# Fitting an antibody to a KTSC domain

Charged side chains are comfortable in water, so an antibody that covers them has to offer something in return: an opposite charge, a hydrogen bond or a close fit. That is the problem posed by this site on a KTSC domain-containing protein from Methylomonas, where acidic and basic residues mingle with small nonpolar ones across loops and strands. Everything said here about structures and binding comes from computational prediction, with nothing measured.

The target sequence: MQMQAVKSSTIEVVGYDKDSRKMRVAFKDRPVQEFCHVPEQLFSDFLKARSKNRFYKRHLQNLFPC

The starting antibody Fv: VH: EVQLVESGGGLVQPGGSLRLSCAASGYTFSSFFMHWVRQAPGKGLEWIGGILPIEGLTIFSPKFKGRFTISADTSKNTAYLQMNSLRAEDTAVYYCARLALYRLKAYWGQGTLVTVSS VL: DIQMTQSPSSLSASVGDRVTITCRASSSVDDSDLHWYQQKPGKAPKLLIYSATSLQSGVPSRFSGSRSGTDFTLTISSLQPEDFATYYCQQRDSSTLRTTFGQGTKVEIK

Predicted structure:
């Protein structure tokens, strides 16, 4: 999937595939995480978030298992 | 623990090609950028580029785009540096490294010498 | 791309001296993206300080890192014989994902 850089102290690159509705988050110091059944709007909101780390913890972590 | 081992260095003529390998062990290879860094004799460290193996995402220093390519094989935990159209100024020790980032600890290979000479 | 200007390029010092090495970034760099390495001849670099100020495990406490604006500083409070080496800062540009090393600072015995 197409990955893009984000400004974050903890997250390096992220990607979303609207056909499969999968999202990937590559961290600076942790293994890559994959999320399934992610709404496109949620990914858009993530990109707009002032704190990507806080958004991740509140809206993604453990909420979209594959 | 974590080990990075470069191989494939040697003597090559100007205009030639060479492929370097970096075998990784002791960590989740696919999840972290692997970098190639070189050091010409008596000179500083020069970053060439890196790859995020799980995505095949490559990032290059503008200086090296076009002549060098970086790839990875996640089934072998190995990264590669393909060098083409080699010149004398490419003579250097080539390192693979997982560089420090946030709390990620750095690991470097031992380096492999590439000599470009007639 | 962010340029890192490391200074000085070399210095001569005596055992016991306080040594200060600076990397100046051309634009804003997050602490998580700036690190310091030590390299001795014939060896791969060794991580000293990560994320601008954090001391790597096993590195003596005489090494420290600090930041003021775009100036990042490595300090050796009391230089020891084993500290004669070349020092590099390394940064990662979070917008381009590109990495830059400073030009290096060679610390030599006076």
């Amino acid at each position: 999937m197409q990955m893009q850089a984000v400004k974050s102290s903890t997250i390096e690159v992220v990607g979303y595939d609207k056909d499969s509705r999968k999202m990937r988050v590559a961290f600076k110091d942790r293994p890559v995480q994959e999320f399934c059944h992610v709404p496109e709007q949620l990914f858009s909101d993530f990109l707009k978030a002032r704190s990507k780390n806080r958004f991740y913890k509140r809206h993604l972590q453990n909420l979209f298992p594959c | 623990e974590v080990q990075l081992v470069e191989s494939g260095g040697g003597l090559v003529q100007p205009g030639g090609s060479l492929r370097l390998s970096c075998a990784a062990s002791g960590y989740t290879f696919s999840s972290f950028f692997m970098h190639w860094v070189r050091q010409a004799p008596g000179k500083g460290l020069e970053w060439i580029g890196g790859i995020l193996p799980i995505e095949g995402l490559t990032i290059f220093s503008p200086k090296f785009k076009g002549r060098f390519t970086i790839s990875a094989d996640t089934s072998k935990n190995t990264a590669y540096l393909q060098m083409n159209s080699l010149r004398a100024e490419d003579t250097a020790v080539y390192y693979c490294a997982r560089l420090a980032l946030y709390r990620l600890k750095a690991y470097w290979g031992q380096g492999t010498l590439v000599t470009v000479s007639s | 791309d962010i340029q890192m200007t490391q200074s000085p390029s070399s210095l001569s010092a005596s055992v016991g001296d306080r040594v200060t090495i600076t990397c100046r970034a051309s634009s804003s760099v997050d602490d998580s993206d700036l690190h310091w390495y030590q390299q001795k001849p014939g060896k791969a670099p060794k991580l000293l300080i990560y994320s601008a100020t954090s001391l790597q495990s096993g590195v003596p406490s005489r090494f420290s890192g600090s930041r003021s604006g775009t100036d990042f500083t490595l300090t050796i409070s009391s230089l020891q014989p084993e500290d004669f080496a070349t020092y590099y800062c390394q940064q990662r540009d979070s917008s381009t994902l590109r990495t830059t090393f400073g030009q290096g600072t060679k610390v030599e015995i006076k």

HC and LC mark the antibody's heavy and light chains, each numbered sequentially. A script chooses the mutations, and each trial is compared with the baseline, the best design up to that point.

## The HC CDR3 loop

Q: HC Y102 rests against target T10, K28 and D29. What does Y102->G do?

A: The mutant is predicted to bind more tightly and becomes the baseline. Glycine only grazes target K28 and D29, but the backbone of neighboring HC R103 gains a hydrogen bond to D29. Removing the ring, or adding glycine's flexibility, probably lets the loop settle into a better position.

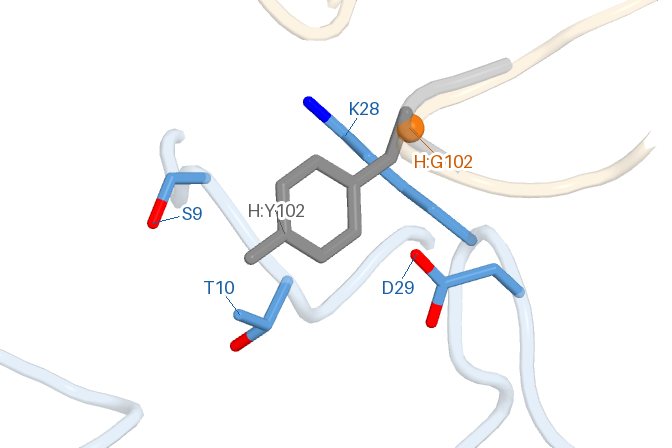
HC Y102->G near target S9, T10, K28 and D29, with the old side chain in gray, the new one in orange and target residues in blue. Each close-up shows one of several predicted models, with close polar atoms joined by dashes; the text goes by what most predictions agree on, which may be fewer bonds.

Q: HC L101 lies against target K28. How does L101->Y fare?

A: It is a far poorer predicted binder, and the baseline stands. The complex cannot be modelled with confidence, so there are no reliable contacts to read. One guess is that the ring needs more room than this position offers.

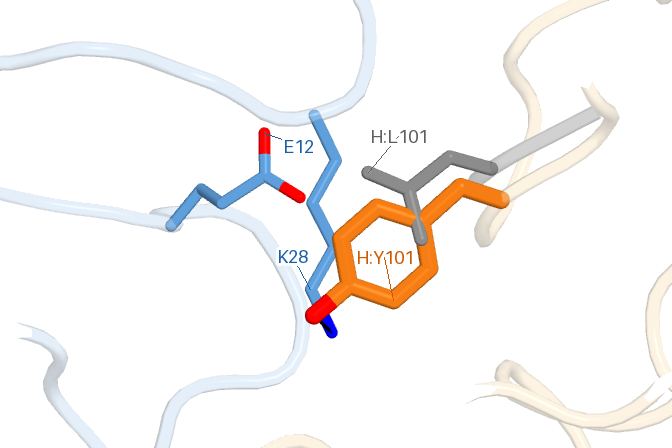
HC L101->Y, shown with target E12 and K28.

Q: HC R103 touches target D29 and hydrogen-bonds to it through its backbone. What follows from R103->P?

A: This design is predicted to bind much more weakly and is set aside. Proline still touches D29, but the hydrogen bond is gone. Proline has no backbone NH to donate, and it also removes a positive charge beside an acidic residue; either could contribute.

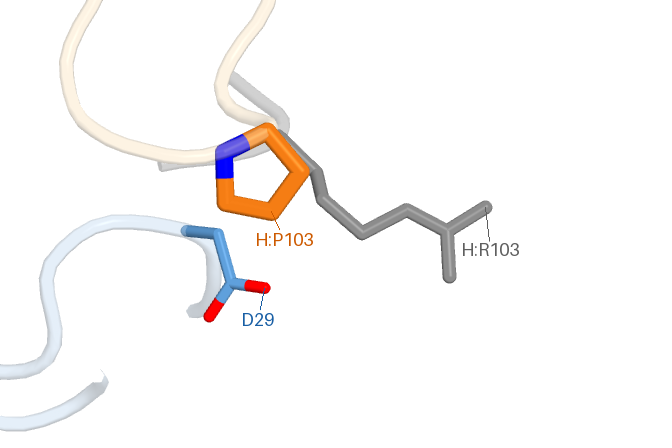
HC R103->P beside target D29.

## The HC CDR2 and LC CDR3 loops

Q: HC E55 forms a salt bridge with target R24, hydrogen-bonds to the backbone of M1 and touches M3. What about E55->P?

A: The result is a poorer predicted binder, so glutamate stays. Proline keeps only the contact with target M3. Losing the carboxylate that serves R24 and M1 is the likely cost.

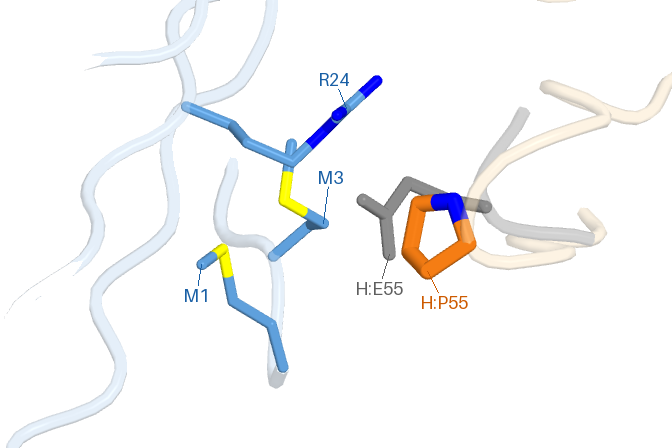
HC E55->P with target M1, M3 and R24.

Q: LC S94 brushes target A5, V6 and K7. What is the effect of S94->D?

A: Predicted binding is about the same, and the baseline is retained. Aspartate does form a salt bridge with target K7. An ion pair at the edge of an interface may simply earn back what its partners give up in contact with water.

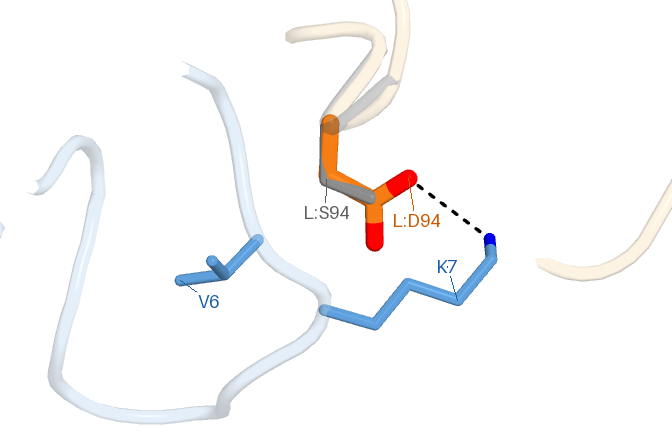
LC S94->D next to target V6 and K7.

## Around the target's K28 to P31 loop

Q: HC F32 lies along target D29, R30 and P31. How does F32->R compare?

A: The mutant is predicted to bind far more weakly and is dropped. Arginine touches the same residues and adds hydrogen bonds to the backbone of target D29 and R30, while HC S31 loses its bond to the backbone of target V32. The new bonds seem a poor trade for a flat ring, and placing a positive charge near target R30 may also cost something.

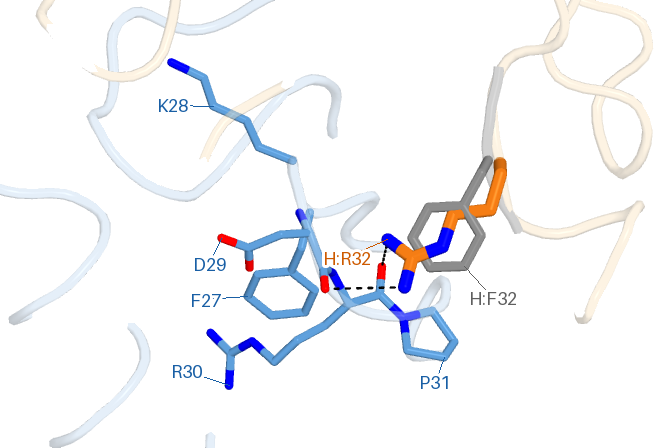
HC F32->R along target F27, K28, D29, R30 and P31.

Q: Back at HC L101, which leans on target K28, what does L101->G bring?

A: It gives a better predicted binder, and the mutation joins the baseline. Glycine makes only faint contact with target K28 and D29, so new contacts do not explain the gain. Together with the tyrosine result, it suggests that bulk here hinders the loop's approach.

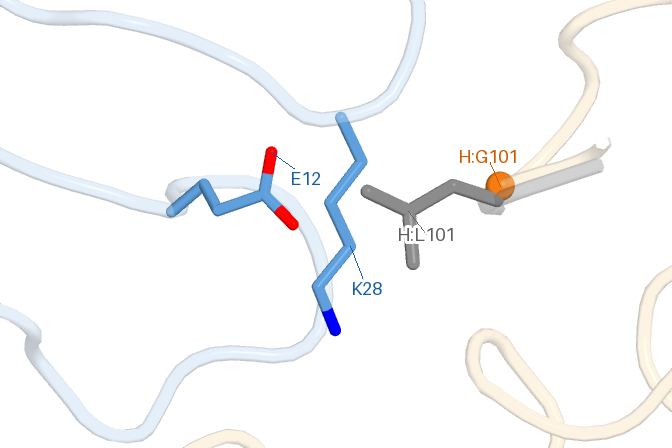
HC L101->G, shown with target E12 and K28.

Q: HC R103 holds target D29 through contact and a backbone hydrogen bond. LC S32 touches target S9 and hydrogen-bonds to its backbone and to K28. What happens with HC R103->N and LC S32->D together?

A: The pair is predicted to bind much more weakly, and neither is kept. Asparagine scarcely reaches target D29, and aspartate touches S9 without serine's hydrogen bonds. LC D30 gains a salt bridge with target K7, but LC R92 now sits near the like-charged target K28. The lost bonds and this repulsion are plausible causes, though the mutations' effects cannot be separated.

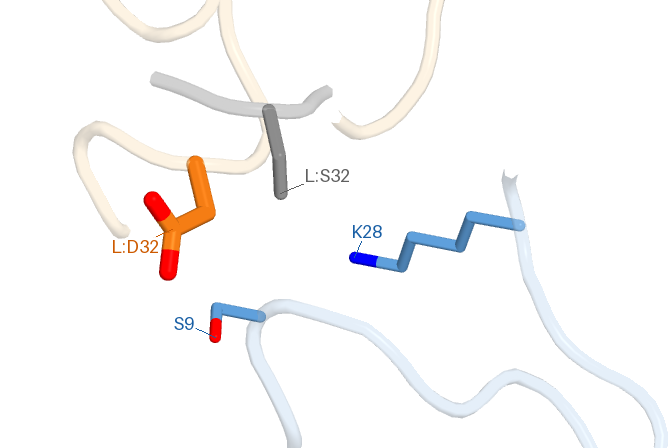
LC S32->D, one of this trial's mutations, with target S9 and K28.

## Target E12 and the neighboring loops

Q: LC R92 lies against target E12 and forms a salt bridge with it. What comes of R92->N?

A: A far poorer predicted binder results, so arginine remains. Asparagine makes no lasting contact with the target, and LC S32 loses its hydrogen bond to the backbone of target S9. Arginine's reach and charge appear to secure E12 and may steady the nearby LC contacts too.

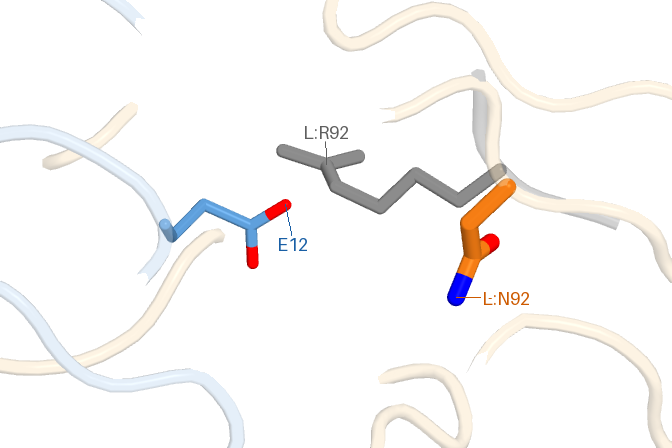
LC R92->N opposite target E12.

Q: The ring of HC F32 spans target D29, R30 and P31. How does F32->I do?

A: This variant is predicted to bind much more weakly and is discarded. Isoleucine reaches only target P31, and HC R103 loses its hold on D29. HC S31 swaps its hydrogen bond with target V32 for one between backbones, and HC L52 also meets V32. With charged arginine and nonpolar isoleucine both faring badly, the ring's broad shape is probably what matters.

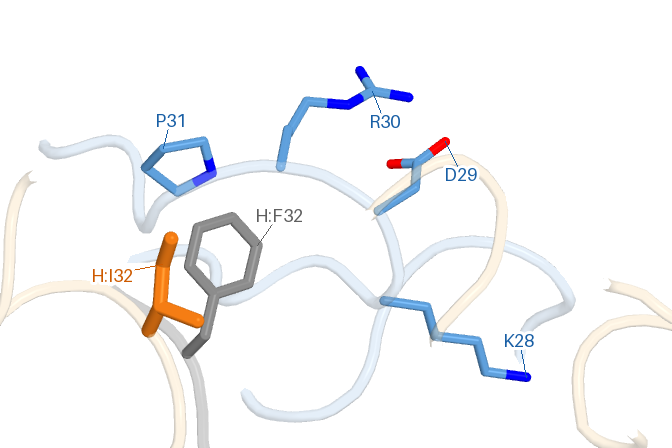
HC F32->I beside target K28, D29, R30 and P31.

Q: HC G101 lightly touches target K28 and D29, and LC S95 grazes target A5. What do HC G101->S and LC S95->V do in combination?

A: The combination is predicted to bind more tightly, and both mutations enter the baseline. Serine rests against target K28, while valine only skims A5 and K7. Serine may restore useful contact without leucine's bulk, but neither mutation is tested alone, so the credit belongs to the pair.

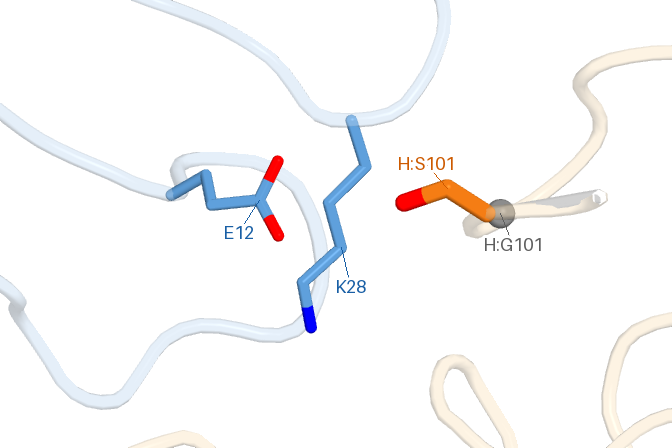
HC G101->S, one of this trial's mutations, with target E12 and K28.

## The CDR1 loops and their neighbors

Q: HC S31 sits against target P31 and V32 and hydrogen-bonds to the V32 backbone. What does S31->T change?

A: It makes a poorer predicted binder and is not carried forward. Threonine keeps the contacts but lacks the hydrogen bond. Elsewhere, HC L52 meets target V32 and HC S101 bonds to the K28 backbone, while HC F32 leaves target D29, HC I54 leaves R24 and HC E55 loses its bond to M1. The extra methyl group seems enough to shift how the HC sits.

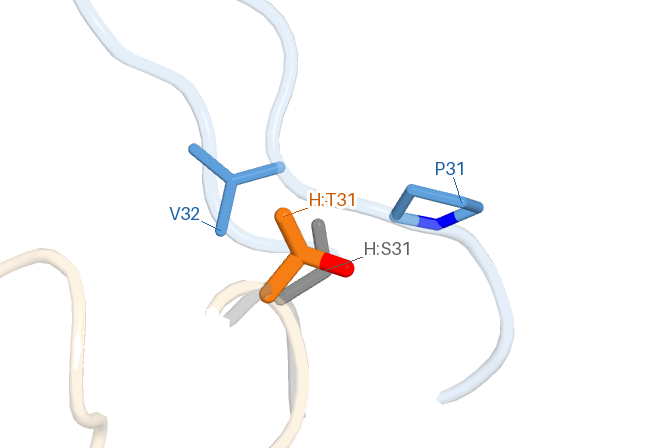
HC S31->T against target P31 and V32.

Q: LC S32 touches target S9 and hydrogen-bonds to its backbone and to K28. How does S32->Q turn out?

A: The design is predicted to bind far more weakly, and serine is retained. Glutamine still touches target S9 but makes none of those hydrogen bonds. Aspartate loses them too, which suggests that they depend on the precise placement of a short hydroxyl side chain.

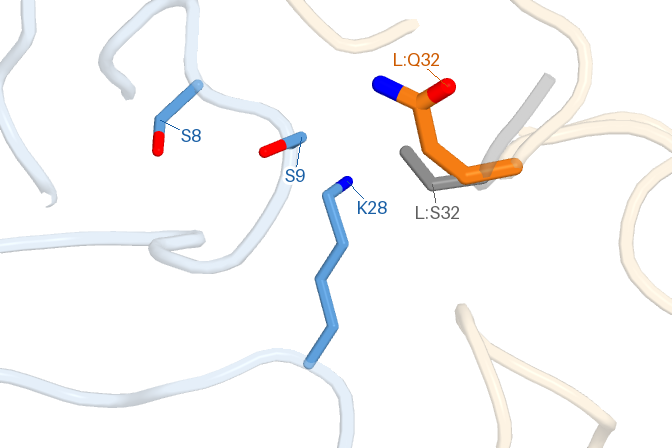
LC S32->Q near target S8, S9 and K28.

Q: LC S94 has only glancing contact with target A5, V6 and K7. What about S94->R?

A: The mutant is predicted to bind more weakly, leaving the baseline unchanged. Arginine lies against target K7 and S8 and hydrogen-bonds to the S8 backbone, but it also brings its charge close to K28. Repulsion in this lysine-bearing patch probably outweighs the added contact, consistent with aspartate being tolerated here.

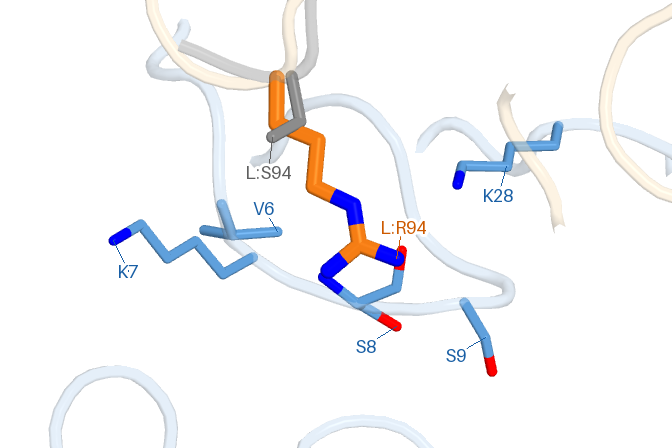
LC S94->R among target V6, K7, S8, S9 and K28.

Q: HC S31 touches target P31 and V32 and bonds to the V32 backbone, while HC I54 rests on target R24 and V32. What do S31->F and I54->E do together?

A: They yield a much poorer predicted binder, and both are rejected. Phenylalanine touches target P31 and V32 but cannot supply serine's hydroxyl. Glutamate forms a salt bridge with target R24 while giving up isoleucine's nonpolar contacts, and HC E55 loses its bond to target M1. Either mutation could be responsible, including through crowding of like charges between HC E54 and E55.

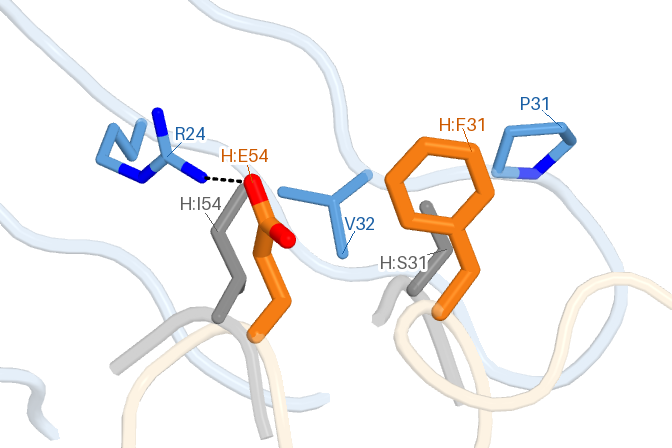
HC S31->F and HC I54->E with target R24, P31 and V32.

## The interface as a whole

The best design carries HC L101->S (by way of glycine), HC Y102->G and LC S95->V. It is a far better predicted binder than the starting antibody, and its interface is modelled with confidence.

Its sequence: VH: EVQLVESGGGLVQPGGSLRLSCAASGYTFSSFFMHWVRQAPGKGLEWIGGILPIEGLTIFSPKFKGRFTISADTSKNTAYLQMNSLRAEDTAVYYCARLASGRLKAYWGQGTLVTVSS VL: DIQMTQSPSSLSASVGDRVTITCRASSSVDDSDLHWYQQKPGKAPKLLIYSATSLQSGVPSRFSGSRSGTDFTLTISSLQPEDFATYYCQQRDSVTLRTTFGQGTKVEIK

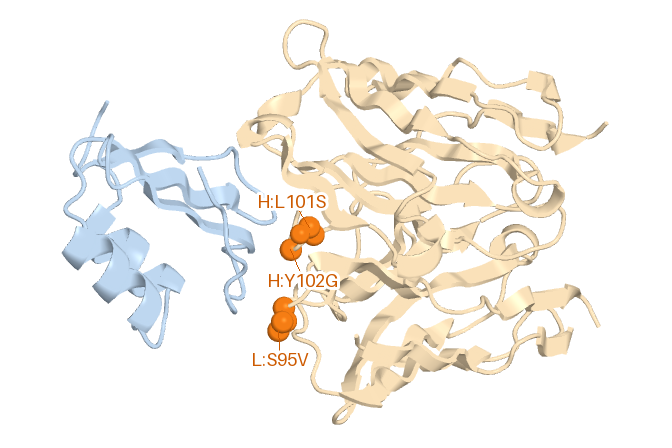
The whole final complex, with the target in pale blue, the antibody in pale orange and side chains that differ from the start as orange spheres.

The predictions favor small residues at HC 101 and 102, where CDR3 approaches target K28 and D29, followed by arginine at HC 103 with its backbone bonded to D29. They favor phenylalanine at HC 32 along target D29 to P31, and serines at HC 31 and LC 32 to hydrogen-bond with the target backbone at V32 and S9.

The favored charge pairs are LC R92 with target E12 and HC E55 with target R24. LC D33 also pairs with target K28, while HC F33, I54 and L104 and LC L97 supply further contact, though none of these is mutated on its own. Valine at LC 95 is supported only alongside HC S101.

The predictions argue against bulk at HC 101 and 102, proline at HC 55 or 103, larger residues in place of the serines at HC 31 and LC 32, and positive charge at LC 94. An added salt bridge or hydrogen bond is no guarantee of a gain here, and the predicted best fit keeps the existing polar contacts while giving HC CDR3 room to settle.